Scientist: The target is an alphaproteobacterial lytic transglycosylase domain-containing protein.

Target sequence: SQACAPSVAPETLAAIAHVESRFNPLAIGVNRGGRRPPPARDAAEAARMARSLLATGANLDLGLAQINSSNLTWLGLTVEQAFDPCRNLAAAATVLRAGYQVSGPTAEDAQTALRVALSRYNTGDASRGFRNGYVGRVENAAVTLRLSAPPSSTLPTI

Starting minibinder: QSFDFITEVIQLMALYHQSPPEKREAITEKFKKILNSEKAKEFEEEYGMTAEEFAEKMKKLLN

Backbone model:
């Protein structure tokens, strides 16, 4: 049966994971100038390291899609679950959808909304993720992963 | 479902690259099993791409 079924296209989530962590499910990013911890050997160690850093007031990005620690409560996600690939990607889909705001009825409008949602995913801002190259990097990875015969300008609505 | 297949492929790729050479053969065998699994069939039916083709595309991104 299905344990994890996000409502975002799989190639998009895989592309985010590639760009965010190079597919490292145990990645810990430390925001606002903190020192990055040594690589963890397994999820239990990653979770202990993350909890220790969070106890000092650090802001972290966790796991495959680099879920920000400030989002854990509203996502209903534990630190341990953030290092589970399935739960992390499902959480990433939820965050992406939260920033997804379609302004019109066309396929082009949906594609624009997804690109803006990617910018918000990375930066919290509708435009900075375009300027820093993030949106382009995710799109390039998603094209490489192309899971069906998709038009390059059409993305699924979420 | 097919997303479960994608997640398992990602996890095995990460484990392979983080593992010492003596453990990589066992991980490769797990790869072969997942590529022939029911999850792989569900993926292939939903996306029209073979499981092996997807795995090769993922390997390309890691280089």
């Amino acid at each position: 049966s299905q344990a994890c079924a996000p409502s975002v296209a799989p190639e998009t989530l895989a592309a985010i994971a590639h760009v965010e962590s190079r597919f490292n499910p145990l990645a810990i990013g430390v925001n606002r100038g903190g020192r990055r911890p040594p690589p963890a050997r397994d999820a239990a160690e990653a979770a202990r390291m993350a909890r220790s850093l969070l106890a000092t007031g650090a802001n972290l990005d966790l796991g495959l899609a680099q879920i920000n620690s400030s989002n854990l409560t509203w996502l209903g996600l534990t630190v341990e679950q953030a290092f589970d690939p399935c739960r992390n990607l499902a959480a990433a889909a939820t965050v992406l959808r939260a920033g997804y705001q379609v302004s019109g009825p066309t396929a082009e409008d949906a594609q624009t909304a997804l690109r803006v949602a990617l910018s918000r995913y990375n930066t919290g801002d509708a435009s900075r993720g375009f300027r820093n190259g993030y949106v382009g990097r995710v799109e390039n990875a998603a094209v490489t992963l192309r899971l069906s015969a998709p038009p390059s300008s059409t993305l699924p609505t979420i | 479902q097919s997303f479960d297949f994608i997640t398992e492929v990602i996890q095995l790729m990460a484990l392979y690259h983080q593992s010492p050479p003596e453990k990589r053969e066992a991980i490769t065998e797990k790869f072969k099993k997942i590529l022939n699994s029911e999850k792989a069939k569900e993926f292939e039916e939903e996306y029209g791409m073979t499981a092996e083709e997807f795995a090769e595309k993922m390997k390309k991104l890691l280089n």

Colleague: All structures and binding effects here are predicted, not measured.

Scientist: What does Q1S/I10W do?

Colleague: The binder's Gln1 grazes the target's Gln2, while Ile10, in helix 1, rests on target Phe23 and Leu64. The predicted effect is negative, so the starting binder remains the working design. No reliable pose emerges; tryptophan may be too bulky here.

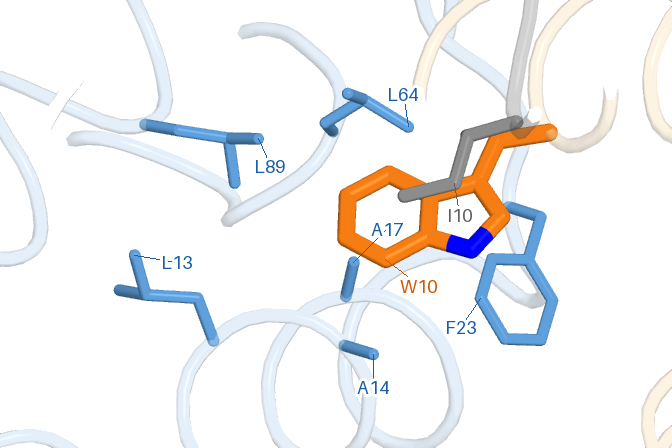
I10W near target Phe23 and Leu64, with the old side chain gray, the new orange and target residues blue. These views use one predicted model apiece and draw its polar contacts as dashes; a bond that most other predictions lack is treated as absent in the text.

Scientist: And A14G?

Colleague: Ala14, in helix 1, contacts target Pro25. The mutation comes out ahead in the prediction and enters the working design. Glycine only brushes the target, but binder Gln11 and Leu15 now reach Pro25. Removing the methyl group probably lets the helix settle closer.

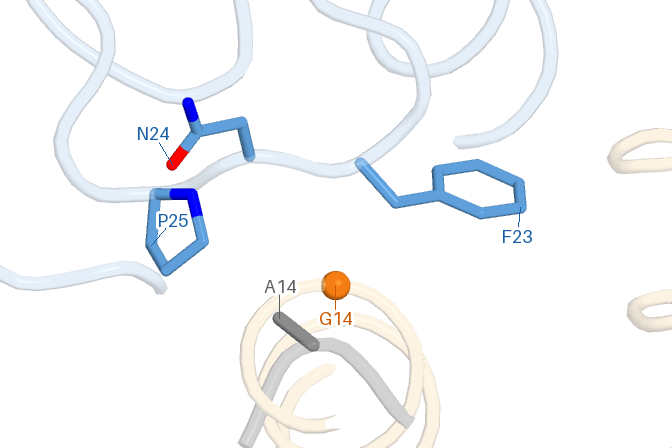
A14G beside target Phe23, Asn24 and Pro25.

Scientist: What about Q1V/L61Y?

Colleague: Gln1 hydrogen-bonds to the target's Ser1 backbone; Leu61, in helix 4, nestles among target His18, Ala141, Thr144 and Leu145. The pair is computed to be strongly unfavorable and is dropped. Its placement is uncertain, possibly because tyrosine overfills leucine's site.

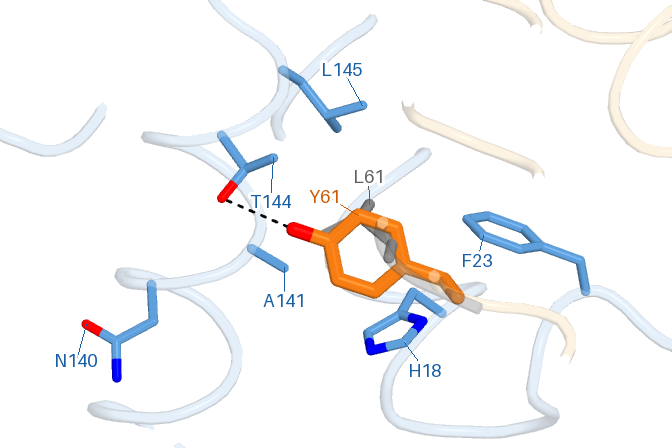
L61Y among target His18, Ala141, Thr144 and Leu145.

Scientist: How does Q1N/Q11S fare?

Colleague: Gln1 has that same hydrogen bond, and Gln11 lies against target Pro25 and Pro85. The predicted effect is strongly positive, and both mutations are kept. Asn1 makes only glancing contact, Ser11 retains both prolines, and binder Leu61 regains target Phe23, lost with A14G. Serine may fit more easily, though neither mutation is isolated.

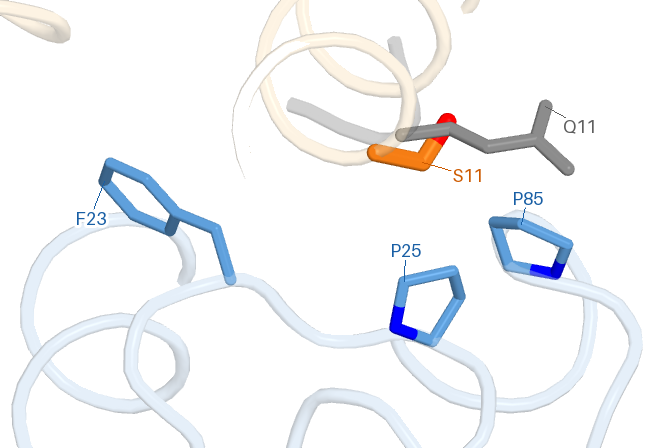
Q11S near target Phe23, Pro25 and Pro85.

Scientist: Suppose we add G14Q/F54L.

Colleague: Gly14 skims the target's Arg22–Asn24 loop; Phe54, in helix 4, touches target Leu147. This design falls far behind in the prediction. The binder docks differently, with Gln14 hydrogen-bonding to the backbone of target Cys4, Ala5 and Val8, and Leu54 meeting Phe23. Glutamine may not fit where glycine sat.

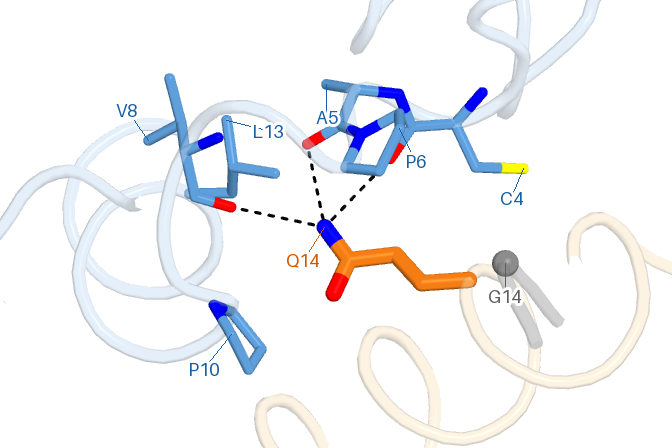
G14Q near target Cys4, Ala5 and Val8, with the earlier binder overlaid on this design's pose.

Scientist: What happens with F43L/L62I?

Colleague: Phe43, in helix 3, lightly touches target Leu147. Leu62 contacts target Arg22 and Phe23, with a backbone hydrogen bond to Arg22. Together the mutations are computed to be very unfavorable. Leu43 has no lasting contact, and Ile62 keeps the bond but loses packing against Arg22. Either loss could matter.

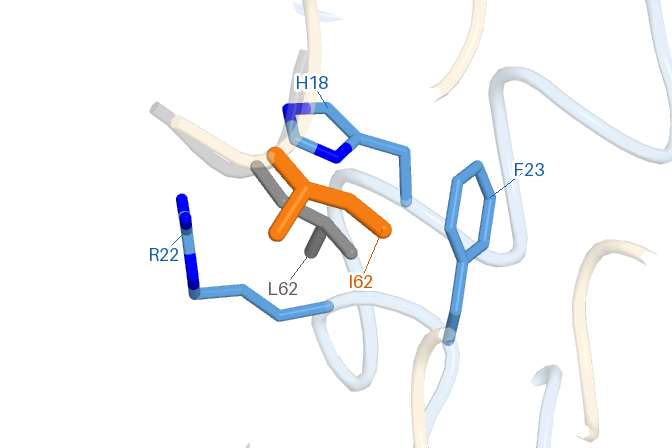
L62I beside target His18, Arg22 and Phe23.

Scientist: And S11M/H17R, in helix 1?

Colleague: Ser11 sits against target Pro25 and Pro85, and His17 grazes target Arg22. The predicted effect is strongly negative. Met11 touches the same prolines, while Arg17 brings positive charge near Arg22, so repulsion is a plausible contributor.

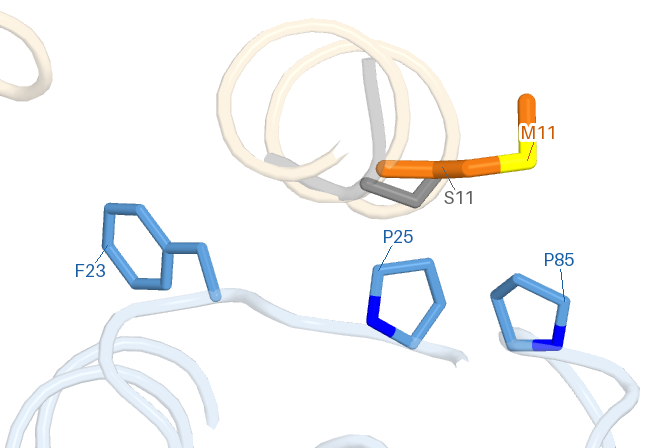
S11M near target Pro25 and Pro85.

Scientist: What does Y47G alone do?

Colleague: Tyr47, in helix 3, covers target Leu147 and Ser148. The mutant comes out far behind in the prediction. Glycine makes no stable contact, and binder Leu61 loses target Phe23. The ring apparently supplies useful packing, and glycine may also loosen the helix.

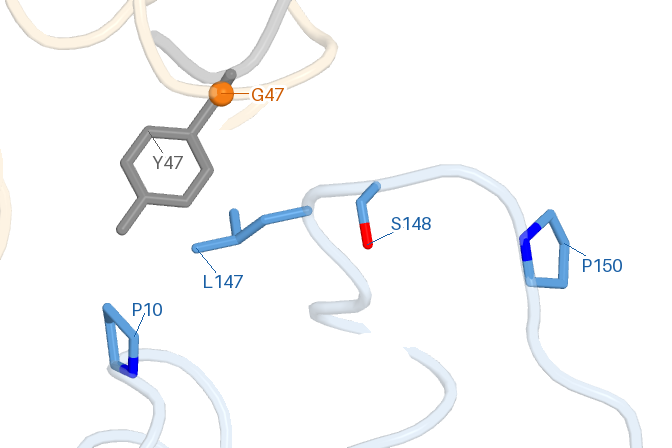
Y47G near target Leu147 and Ser148.

Scientist: How about G14V/Q18A?

Colleague: Gly14 lies by the target's Arg22–Asn24 loop, and Gln18, further along helix 1, contacts Asn24. The computed effect is very unfavorable, with no dependable binding arrangement. Branched valine could crowd the loop, while alanine gives up glutamine's reach and polarity.

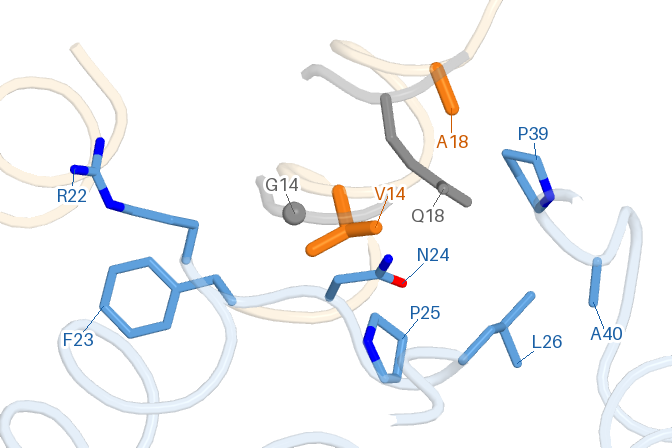
G14V/Q18A beside target Arg22, Phe23, Asn24 and Pro25.

Scientist: What of L15R/L61R?

Colleague: Leu15, in helix 1, rests on target Pro25 and Leu26. Leu61 occupies its site between target His18, Phe23 and Leu145. In the prediction, this design is far behind. Arg15 gains a hydrogen bond to the target's Arg41 backbone but loses Leu26, and Arg61 loses Phe23. Charged side chains probably suit these largely nonpolar surfaces poorly.

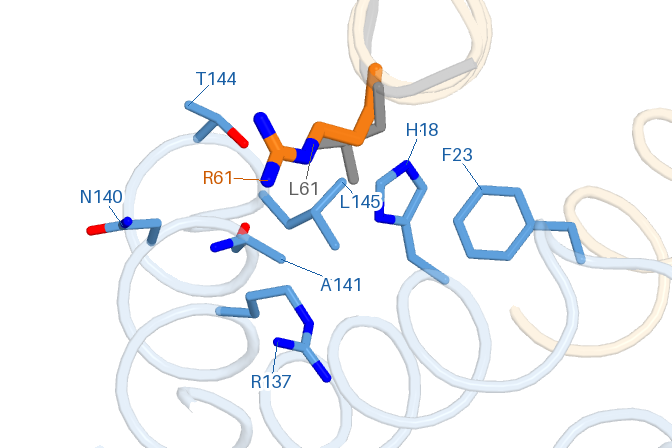
L61R among target His18, Phe23 and Leu145.

Scientist: And K57R/M58I, in helix 4?

Colleague: Lys57 hydrogen-bonds to the target's Thr144 backbone and touches Leu145; Met58 contacts target Phe23 and Leu145. The pair is computed to be favorable and joins the working design. Arg57 lies against Thr144 and bonds to the Arg146 backbone, while Ile58 keeps methionine's partners. Arginine's reach or isoleucine's lower flexibility could be responsible.

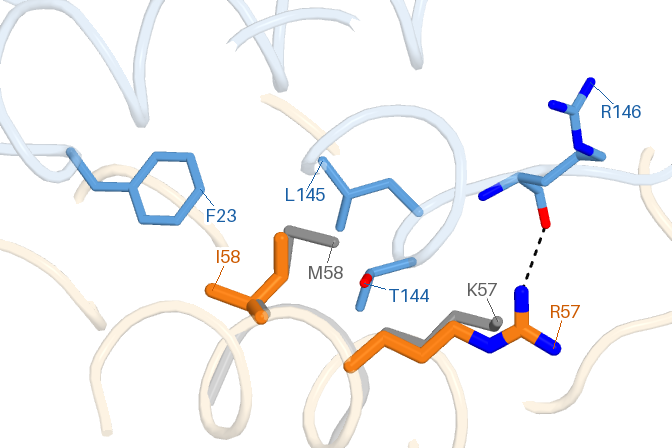
K57R/M58I near target Phe23, Thr144, Leu145 and Arg146.

Scientist: What does T7V/I10L change?

Colleague: In helix 1, Thr7 touches target Pro85 and Leu89, and Ile10 now touches target Ala14 and Phe23. The predicted effect is neutral, so the working design stands. Val7 trades Leu89 for Cys86, and Leu10 keeps both partners. Similar sizes likely preserve the fit.

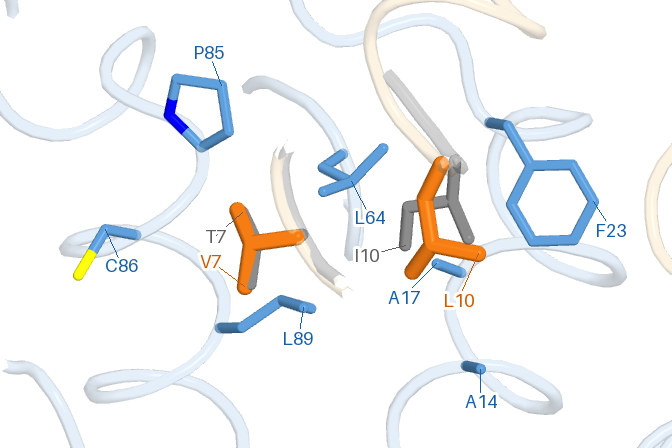
T7V/I10L near target Ala14, Phe23, Pro85 and Cys86.

Scientist: How does L15E/I58F compare?

Colleague: Leu15 covers target Pro25 and Leu26; Ile58 meets target Phe23 and Leu145. The predicted effect is large and negative. Phe58 additionally reaches target Ala14, but Glu15 has no persistent contact and binder Ser11 loses Pro25. Charge at position 15 may again disrupt packing, or the ring may shift the binder.

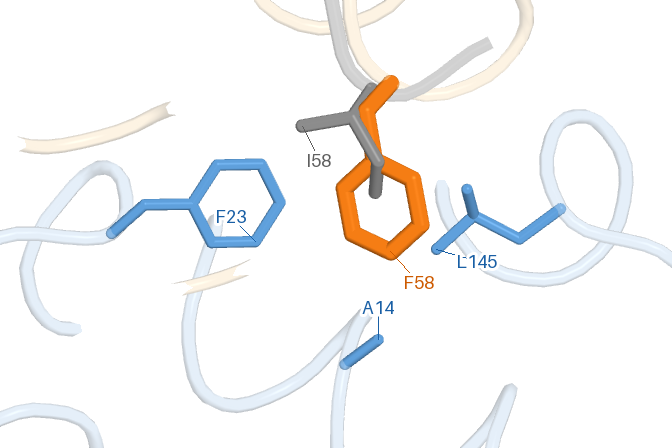
I58F near target Ala14, Phe23 and Leu145.

Scientist: And H17Y by itself?

Colleague: His17 only brushes target Arg22. The mutation comes out about level in the prediction and is not retained. Tyrosine finds no consistent partner, suggesting that this position adds little packing.

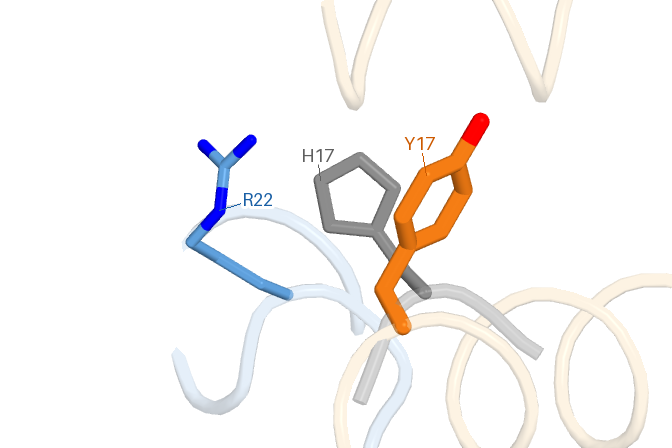
H17Y near target Arg22.

Scientist: What about I10K/S11F?

Colleague: Ile10 sits on target Ala14 and Phe23, and Ser11 on target Pro25 and Pro85. The pair is computed to be highly unfavorable, and no trustworthy pose appears. Lysine could bury a charge, and phenylalanine could crowd the prolines.

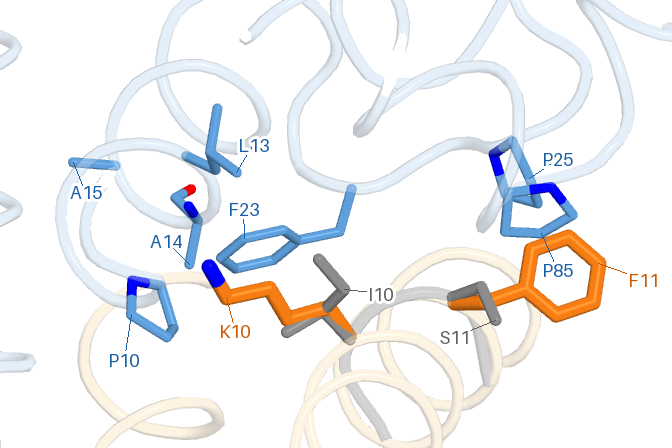
I10K/S11F near target Ala14, Phe23, Pro25 and Pro85, overlaid on the earlier design's pose.

Scientist: Suppose we make I10F/L61S.

Colleague: Ile10 and Leu61 both touch target Phe23, with Leu61 also contacting His18, Ala141, Thr144 and Leu145. The design ends up far behind in the prediction. Phe10 adds target Leu89, but Ser61 retains only packing on Leu145, plus a backbone hydrogen bond to His18. Serine probably underfills the site, though Phe10 may contribute.

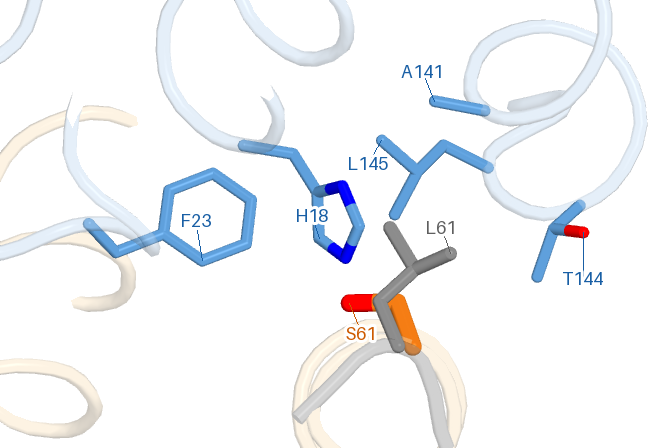
L61S among target His18, Phe23 and Leu145.

Scientist: And F43L/L61F?

Colleague: Phe43 rests on target Leu147, and Leu61 fills the site just described. The predicted effect is strongly negative. Phe61 keeps leucine's partners and adds a backbone hydrogen bond to target Arg22, but Leu43 loses Leu147 and binder Leu62 stops packing against Arg22. F43L is a suspect in both designs containing it, but never appears alone.

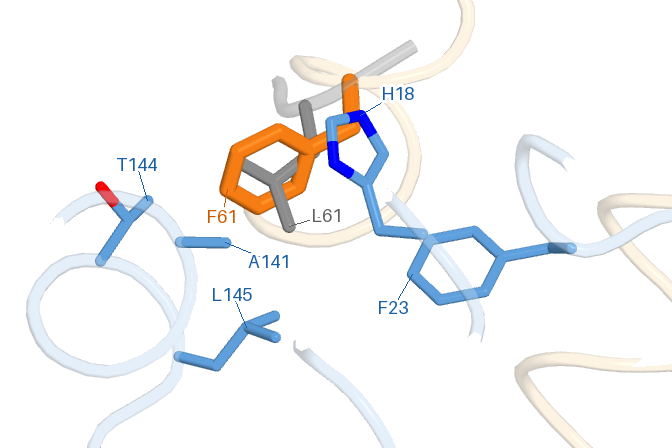
L61F among target His18, Phe23, Ala141 and Leu145.

Scientist: Which design is best overall?

Colleague: The one carrying Q1N/Q11S/A14G/K57R/M58I. It comes out far ahead of the start in the prediction, with a confidently modelled interface.

Its sequence: NSFDFITEVISLMGLYHQSPPEKREAITEKFKKILNSEKAKEFEEEYGMTAEEFAERIKKLLN

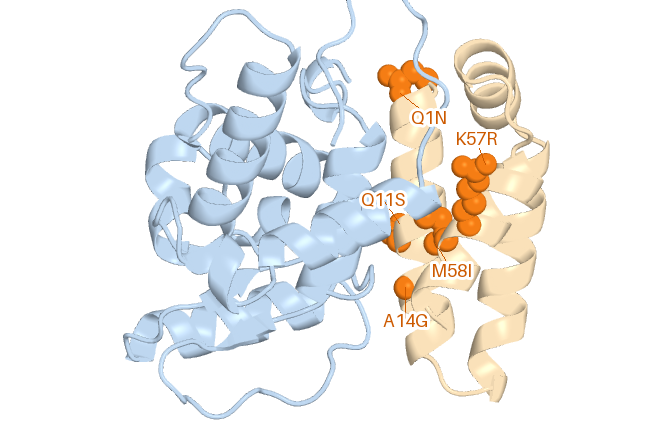
The final complex, target pale blue and binder pale orange, with side chains changed from the start as orange spheres.

Scientist: So what does this target want from a binder?

Colleague: The predictions favor close, mostly nonpolar packing. In helix 1, that means isoleucine or leucine at 10 against target Phe23, small residues at 11 and 14 beside the target's prolines, and leucine at 15. Binder Phe3, never varied, covers target Pro10 and Leu13, while Gln18 hydrogen-bonds to target Asn24.

Around target Leu147, the predictions favor keeping the binder's aromatic Tyr47, and probably Phe43 and Phe54. In helix 4, they favor Arg57 reaching the target backbone, with aliphatic Ile58, Leu61 and Leu62 around target Phe23.

They argue against bulk at 11 or 14, charge at 10, 15 or 61, positive charge near target Arg22, and markedly resizing Leu61. Most of those cautions rest on paired mutations, so individual effects remain uncertain.